The binder covers a patch of helix and adjoining loops on an MmcQ/YjbR family DNA-binding protein from Streptosporangium, where small and aliphatic side chains lie beside a pair of glutamates.

Target sequence: MAVVDDVRALGIELERSYHAYVRGRLKFRVGQIVYAAFSVDESVMGFAFPKEERAALVVGDPRKFQMPAASELRFNWVHADLALLEPAEAREFVVDAWRMVVPNKLSRAYDLAHPDGPG

Starting binder, a 126-residue nanobody: EVQLVESGGGLVQPGGSLRLSCAASGRTDSIAFLAWFRQAPGQEREFVAGILLITRRTLYADSVRGRFTNSRDNSKNTLYLQMNSLRAEDTAVYYCAALTPELGLLVTVTDEDFYWGQGTLVTVSS

Predicted complex (target, then binder):
Amino acid sequence: MAVVDDVRALGIELERSYHAYVRGRLKFRVGQIVYAAFSVDESVMGFAFPKEERAALVVGDPRKFQMPAASELRFNWVHADLALLEPAEAREFVVDAWRMVVPNKLSRAYDLAHPDGPG
Amino acid sequence: EVQLVESGGGLVQPGGSLRLSCAASGRTDSIAFLAWFRQAPGQEREFVAGILLITRRTLYADSVRGRFTNSRDNSKNTLYLQMNSLRAEDTAVYYCAALTPELGLLVTVTDEDFYWGQGTLVTVSS
């Protein structure tokens, strides 16, 4: 279903967001904060997500979503299998991850400019 | 603690509709996830639908997607499950369940980690 190219443009188009590559892994950043990151083969997206809710997300669909690695558990972070997401679903997760790393006014400005979501 | 009370179960014909309600009380400001599970006789309890309250996402099991709609009345701390196009296999006791933020930090979540209602029976039969 989804591939990295379905979300790649968001990593630049979202306010203050840019791409970074670290050892062949694409990352989306705001300043020094990584809010989305992809495996080398681009099959798995890690993304910012409230840690208080990620276990529930996994309960709701354990095929799509996985808990992060033990070293990542202290962060607001979760994993998804991109091939199991719809492209629009993947875009919504990327935008919501970005909302976690920008001021609320930017998140609200985005909503006003995109009343139907990220497309 | 959190208390959950379900209502709205009953007998309905195949193709019919029911609306379940779950009233949450107690420390409801500390809930991260409100959900419906169901258990048919001789089966394991299964996830049906849920709402993540921080991110406001609604989750559905594949077996009910498109037929069931989960919603919440914020002012009443009430979770609703609108069930349409009901089938015989939807017959089960339906449970409301809640997960708190601290229990959401667990690596593995089991039935014992949820707050549970007592259940409401839905029977789909001719």

Numbering is sequential along each chain and follows no antibody scheme. Initially, CDR2 hydrogen-bonds to target E53, CDR3 lies against target K51, E52 and L73, and three binder phenylalanines meet target A56, V59 and G60. All structures and binding outcomes here are computed, and none is measured. Each candidate is built on and compared with the template, the best design up to that point.

## Candidate 1

L52G+P101L removes a CDR2 side chain resting on target E53, A56 and L57, and replaces a CDR3 proline that grazes target E52. The variant is predicted to engage the target less strongly than the template. G52 only brushes target E53, while L101 packs against target E52 and binder R57 gains a salt bridge to target E92. The lost leucine packing plausibly outweighs these gains.

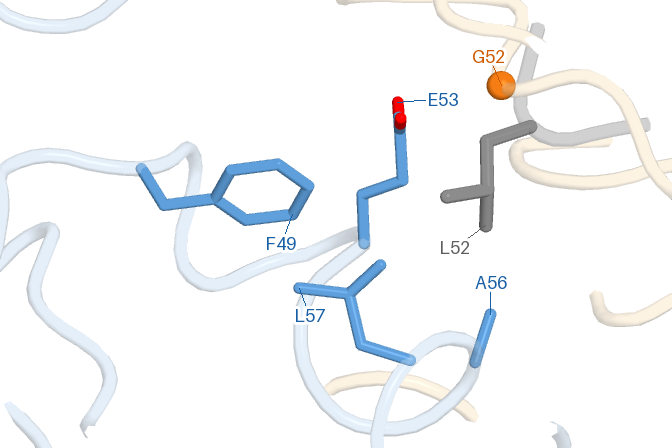
L52G beside target F49, E53, A56 and L57, with the old side chain gray, the new one orange and target residues blue. In every panel, a dashed line is a polar contact in that particular model; the discussion ignores those that don't recur across predictions.

## Candidate 2

A32H+P101K alters a CDR1 alanine lightly touching target E52 and E53, along with the same CDR3 proline. The change helps predicted binding, and this candidate becomes the template. H32 remains marginal, whereas K101 packs against target E52. A lysine may suit this acidic spot, although neither mutation is tested alone.

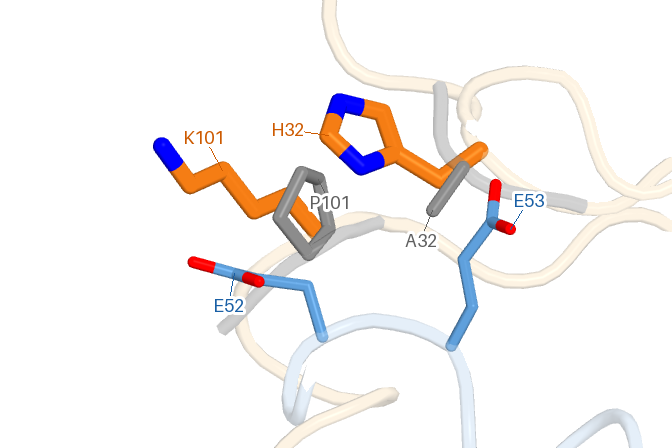
A32H+P101K beside target E52 and E53.

## Candidate 3

In L53K+R57M+L105W, the original L53 makes a backbone hydrogen bond to target E53, R57 meets target F93 and pairs with target D96, and L105 covers target K51 and E52. The set is expected to weaken binding. K53 keeps the backbone bond, but M57 trades the salt bridge for contact with target L57, and W105 loses target E52. Either loss could contribute.

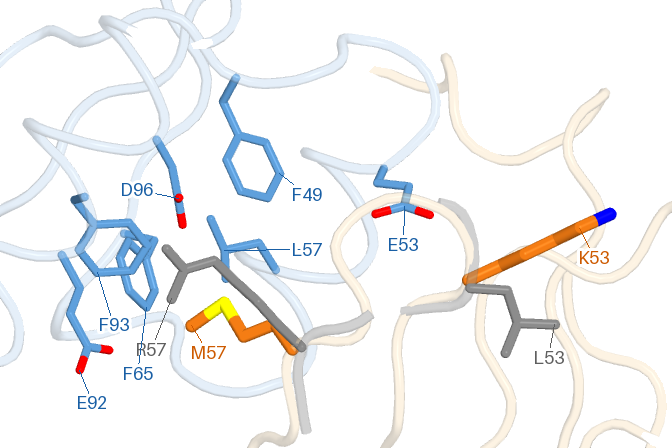
R57M and L53K with target residues including E53, L57, F93 and D96.

## Candidate 4

L53P+L105E+T108Y changes the same two leucines and a CDR3 threonine with no stable target contact. With these mutations in place, predicted affinity is much lower. E105 forms a salt bridge with target K51 and Y108 grazes target M67, but P53 loses the hydrogen bond to target E53. Proline has no amide hydrogen to donate, which makes it a plausible cause among the three.

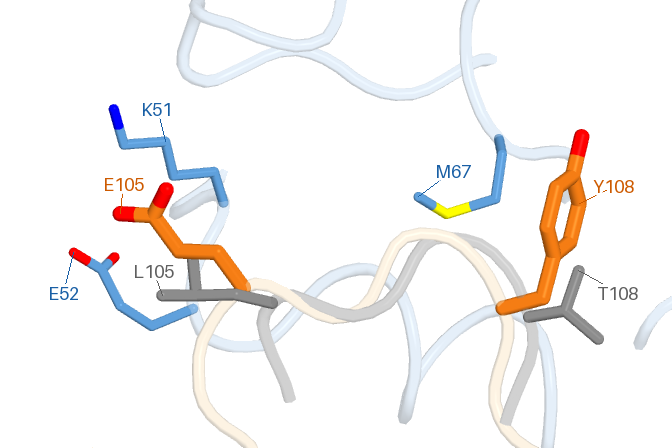
L105E and T108Y beside target K51, E52 and M67.

## Candidate 5

F33I+L52K+V107I replaces three hydrophobic contacts: F33 on target A56, L52 on target E53, A56 and L57, and V107 on target L73. In the predictions, the set falls far behind the template. No reliable bound structure emerges, so contacts cannot apportion the loss.

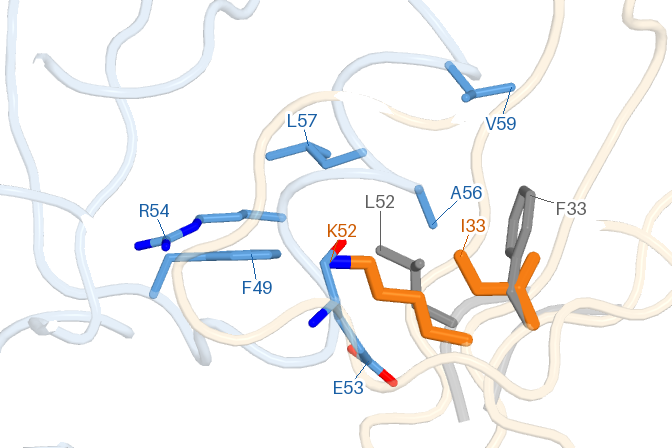
L52K and F33I laid onto the earlier design's pose, near target E53, A56, L57 and V59.

## Candidate 6

L52K+T55Y+V107Y again changes L52 and V107, now with T55, which rests on target F49 and P50 and hydrogen-bonds to target E53. This variant is modelled as binding far less strongly than the template and cannot be placed with confidence. The tyrosines may crowd the interface, though the lysine shared with the previous candidate is also suspect.

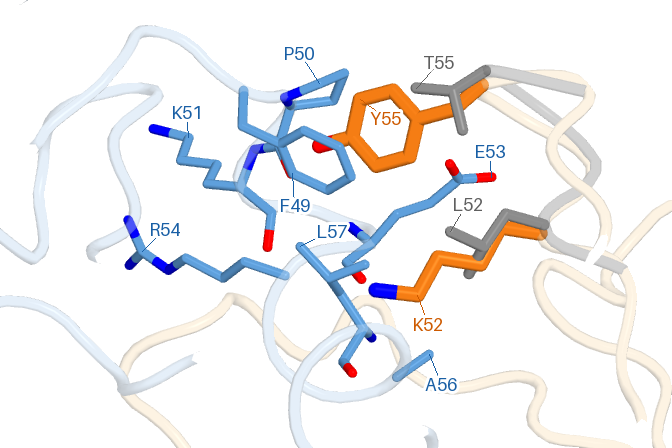
T55Y and L52K laid onto the earlier design's pose, near target F49, P50, E53 and A56.

## Candidate 7

G104L adds a side chain to a CDR3 glycine that skims target K51, E52 and A55. The mutation severely hurts predicted binding. L104 packs against target A55 and A56, while binder T55 loses target F49. Added bulk in CDR3 may therefore disturb the seating of CDR2, or the loop may need glycine's flexibility.

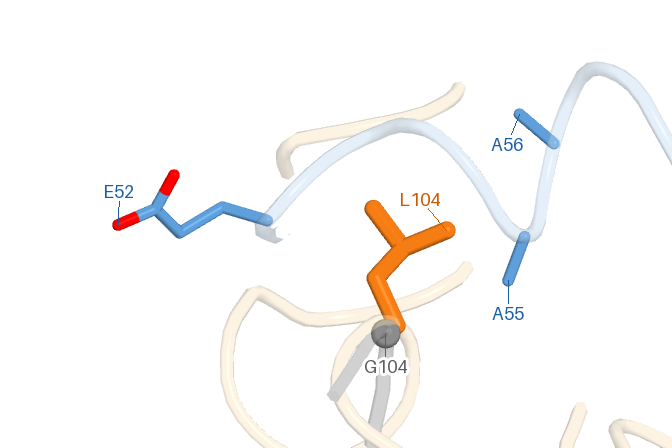
G104L beside target E52, A55 and A56.

## Candidate 8

L52K alone replaces the leucine lying across target E53, A56 and L57. It is expected to weaken binding greatly, and yields no dependable pose. Despite the nearby glutamate, the likely cost is burying a charge against nonpolar residues. This mutation could by itself account for candidates 5 and 6.

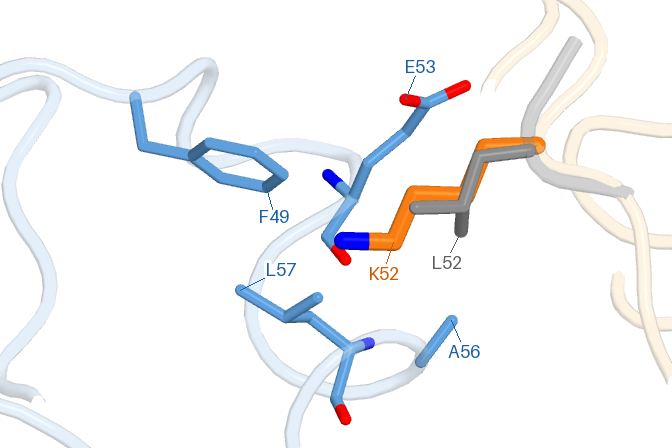
L52K laid onto the earlier design's pose, near target F49, E53, A56 and L57.

## Candidate 9

L52K+R57L+G104Y combines that lysine with replacement of the arginine paired with target D96 and the glycine near target K51, E52 and A55. Once all three are present, computed affinity is far lower. The binding geometry is again uncertain, and the added mutations evidently fail to rescue L52K.

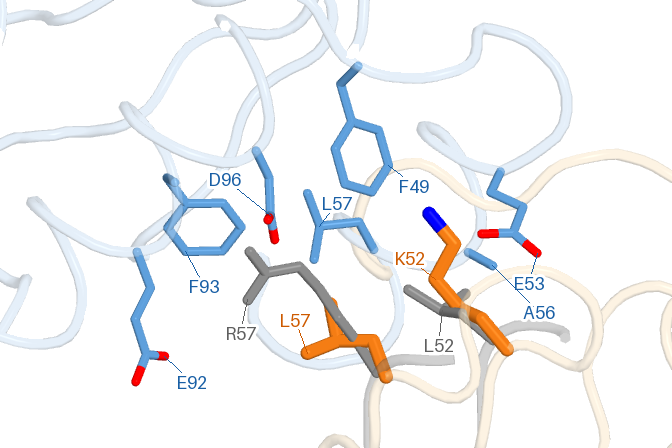
L52K and R57L laid onto the earlier design's pose, near target E53, L57, F93 and D96.

## Candidate 10

L103K changes a CDR3 leucine that makes no lasting contact with the target. The candidate outperforms the template in predicted binding and replaces it. K103 also makes no lasting contact, so contacts do not explain the gain. Longer-range attraction to the target's glutamates is one possibility.

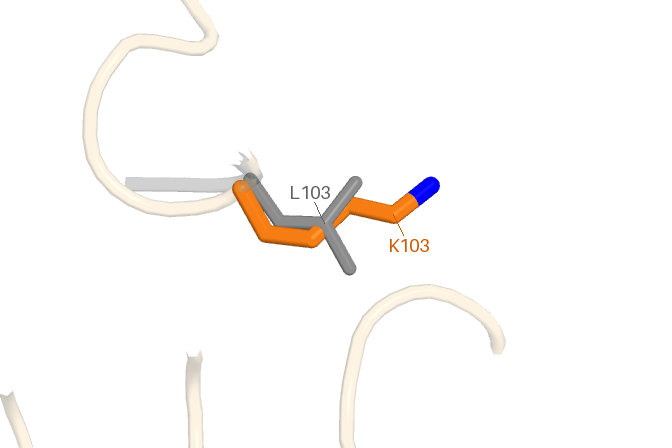
L103K, with no target residue close enough to be drawn.

## Candidate 11

D29S+K101A removes a CDR1 aspartate without steady contacts and the lysine lying against target E52. The variant is predicted to bind about as strongly as the template, which is retained. A101 still packs against target E52, suggesting that the charge is dispensable, unless the two mutations offset each other.

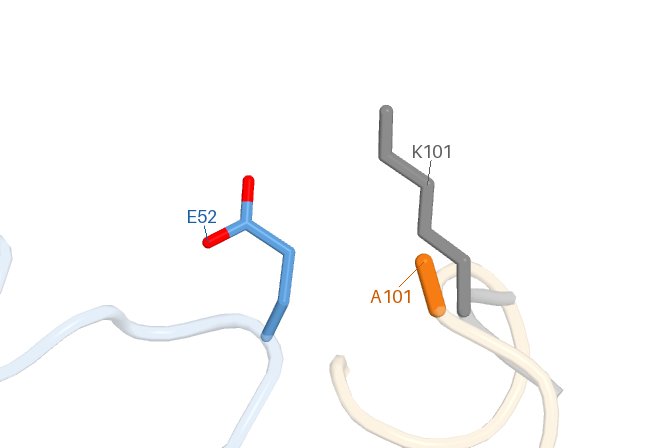
K101A beside target E52.

## Candidate 12

G104H places a histidine where glycine lightly touches target K51, E52 and A55. The change hurts modelled binding. H104 settles against target E52, while binder K101 loses that contact and binder L105 loses both target K51 and E52. As with leucine here, a new contact seems to come at the expense of existing ones.

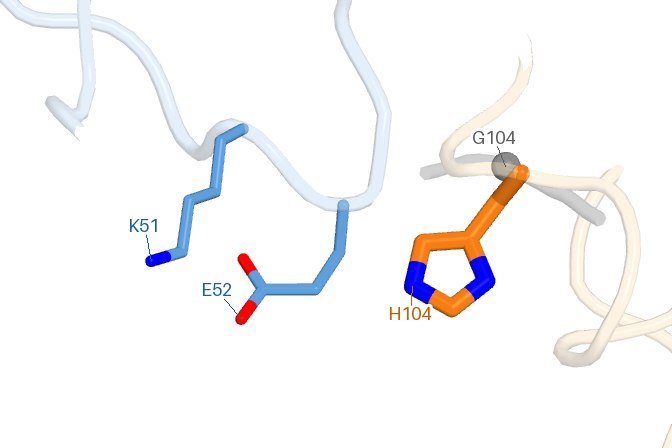
G104H beside target K51 and E52.

## Candidate 13

L59I+V109S alters a CDR2 leucine on target L57 and a CDR3 valine grazing target A55 and V59. The expectation is that the pair weakens binding. I59 keeps target L57 and adds target G60, but S109 has no stable contact, and binder K101 and V107 leave target E52 and L73, respectively. A shift in CDR3 may be responsible.

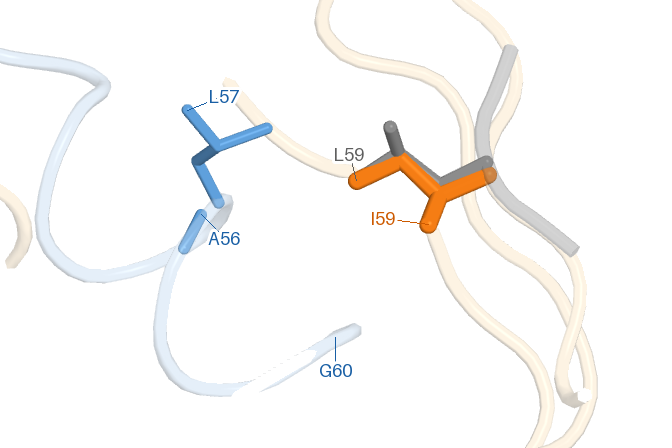
L59I beside target A56, L57 and G60.

## Candidate 14

D29S+H32A+T58S puts serine at two positions without steady target contacts and restores alanine where H32 brushes target E53. With these in the sequence, predicted affinity is higher, and the candidate becomes the template. Neither serine engages the target, and A32 only grazes target E52 and E53. The contacts offer no explanation, and no single mutation can be credited.

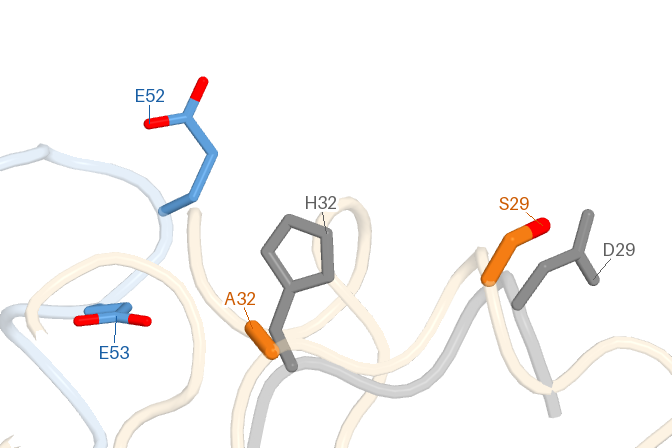
H32A and D29S with target E52 and E53.

## Candidate 15

L99E introduces an acid at a CDR3 leucine in slight contact with target A56. Its computed binding is far below the template's, and no trustworthy pose is found. A carboxylate may be poorly solvated here or repelled by the target's glutamates, or the leucine may support the shape of the loop.

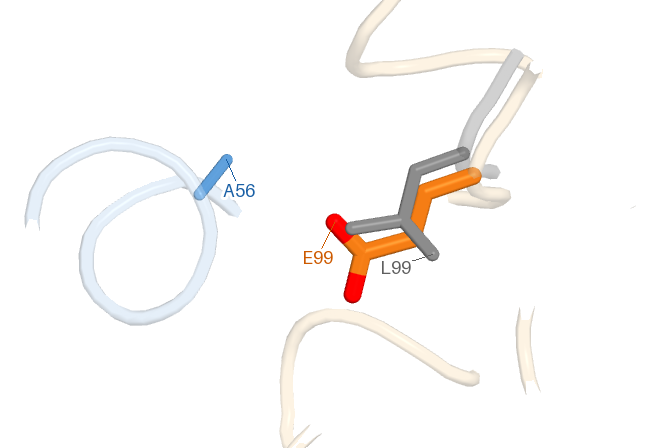
L99E beside target A56.

## Candidate 16

T55H replaces the threonine that sits on target F49 and P50 and bonds to target E53 through both backbone and side chain. The variant is predicted to engage the target less strongly than the template. H55 keeps the packing and backbone bond and reaches target D96, but the side-chain bond disappears and binder L52 loses target A56. The small hydroxyl-bearing residue probably fits the glutamate better.

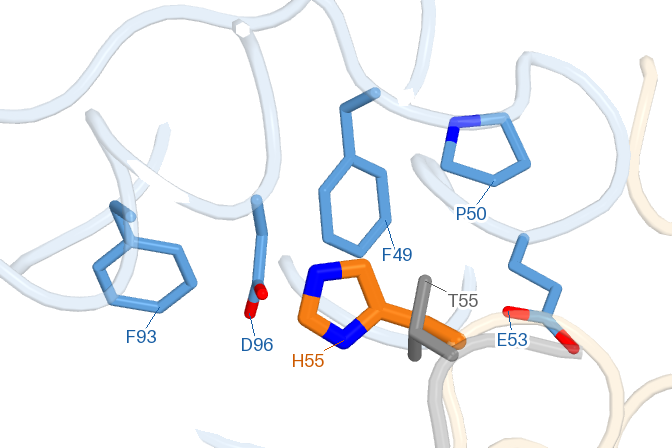
T55H beside target F49, P50, E53, F93 and D96.

## Candidate 17

T55A+G104R shortens that threonine and enlarges the glycine next to target K51, E52 and A55. The change impairs predicted binding. A55 loses target P50 and the side-chain bond to target E53, while R104 takes over target E52 from binder K101. Both effects resemble those of the single histidine mutations, so both may contribute.

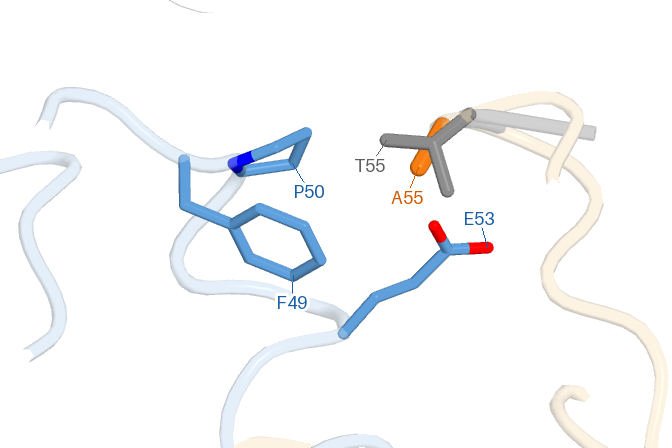
T55A beside target F49, P50 and E53.

## Candidate 18

G104V+L105W enlarges the same glycine and the adjacent leucine covering target K51 and E52. The pair is expected to weaken binding sharply. V104 now occupies those two residues, W105 moves onto target L73 and R74, and binder V107 loses target L73. The added bulk appears to push CDR3 contacts out of register.

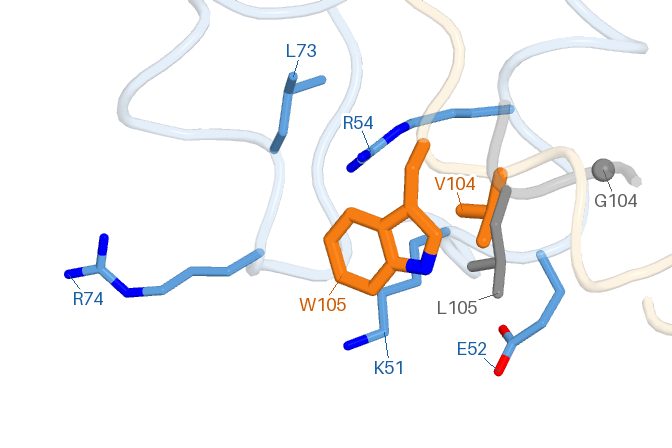
G104V+L105W beside target K51, E52, R54, L73 and R74.

## The design and its interface

Candidate 14 is the best design overall, with predicted binding far better than that of the start and a confidently modelled interface. It carries D29S+T58S+P101K+L103K, position 32 having returned to alanine.

Final sequence: EVQLVESGGGLVQPGGSLRLSCAASGRTSSIAFLAWFRQAPGQEREFVAGILLITRRSLYADSVRGRFTNSRDNSKNTLYLQMNSLRAEDTAVYYCAALTKEKGLLVTVTDEDFYWGQGTLVTVSS

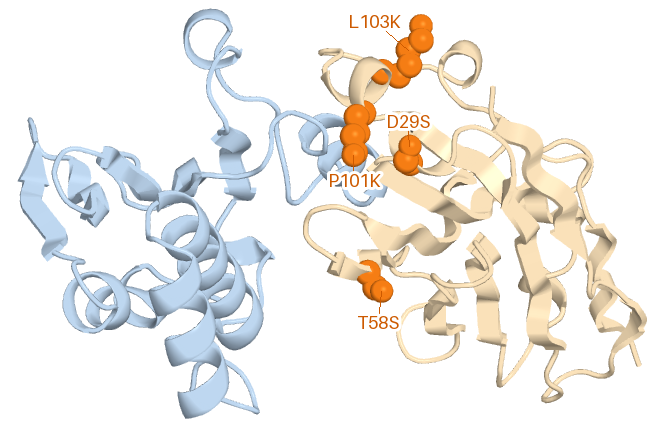
The whole final complex, with the target pale blue, the binder pale orange and side chains that differ from the start as orange spheres.

The predictions favor a binder whose CDR2 holds target E53 through the backbone of positions 53 to 55 and the hydroxyl of T55, with a leucine at 52 against target E53 and A56. Around this core, the favored design retains aromatic F33 and F47 on target A56 and G60, aliphatic L59 on target L57, and R57 paired with target D96. In CDR3 it keeps L105 on target K51 and E52, and V107 on target L73. None of these surrounding positions is tested alone.

The predictions also favor glycine at binder position 104 and leucine at 99, although both scarcely touch the target. They disfavor lysine at 52, glutamate at 99, bulk at 104, loss of the hydroxyl at 55 and probably proline at 53. The predicted gains come from peripheral mutations that leave the core intact, with lysine at 103 the only one shown to help by itself.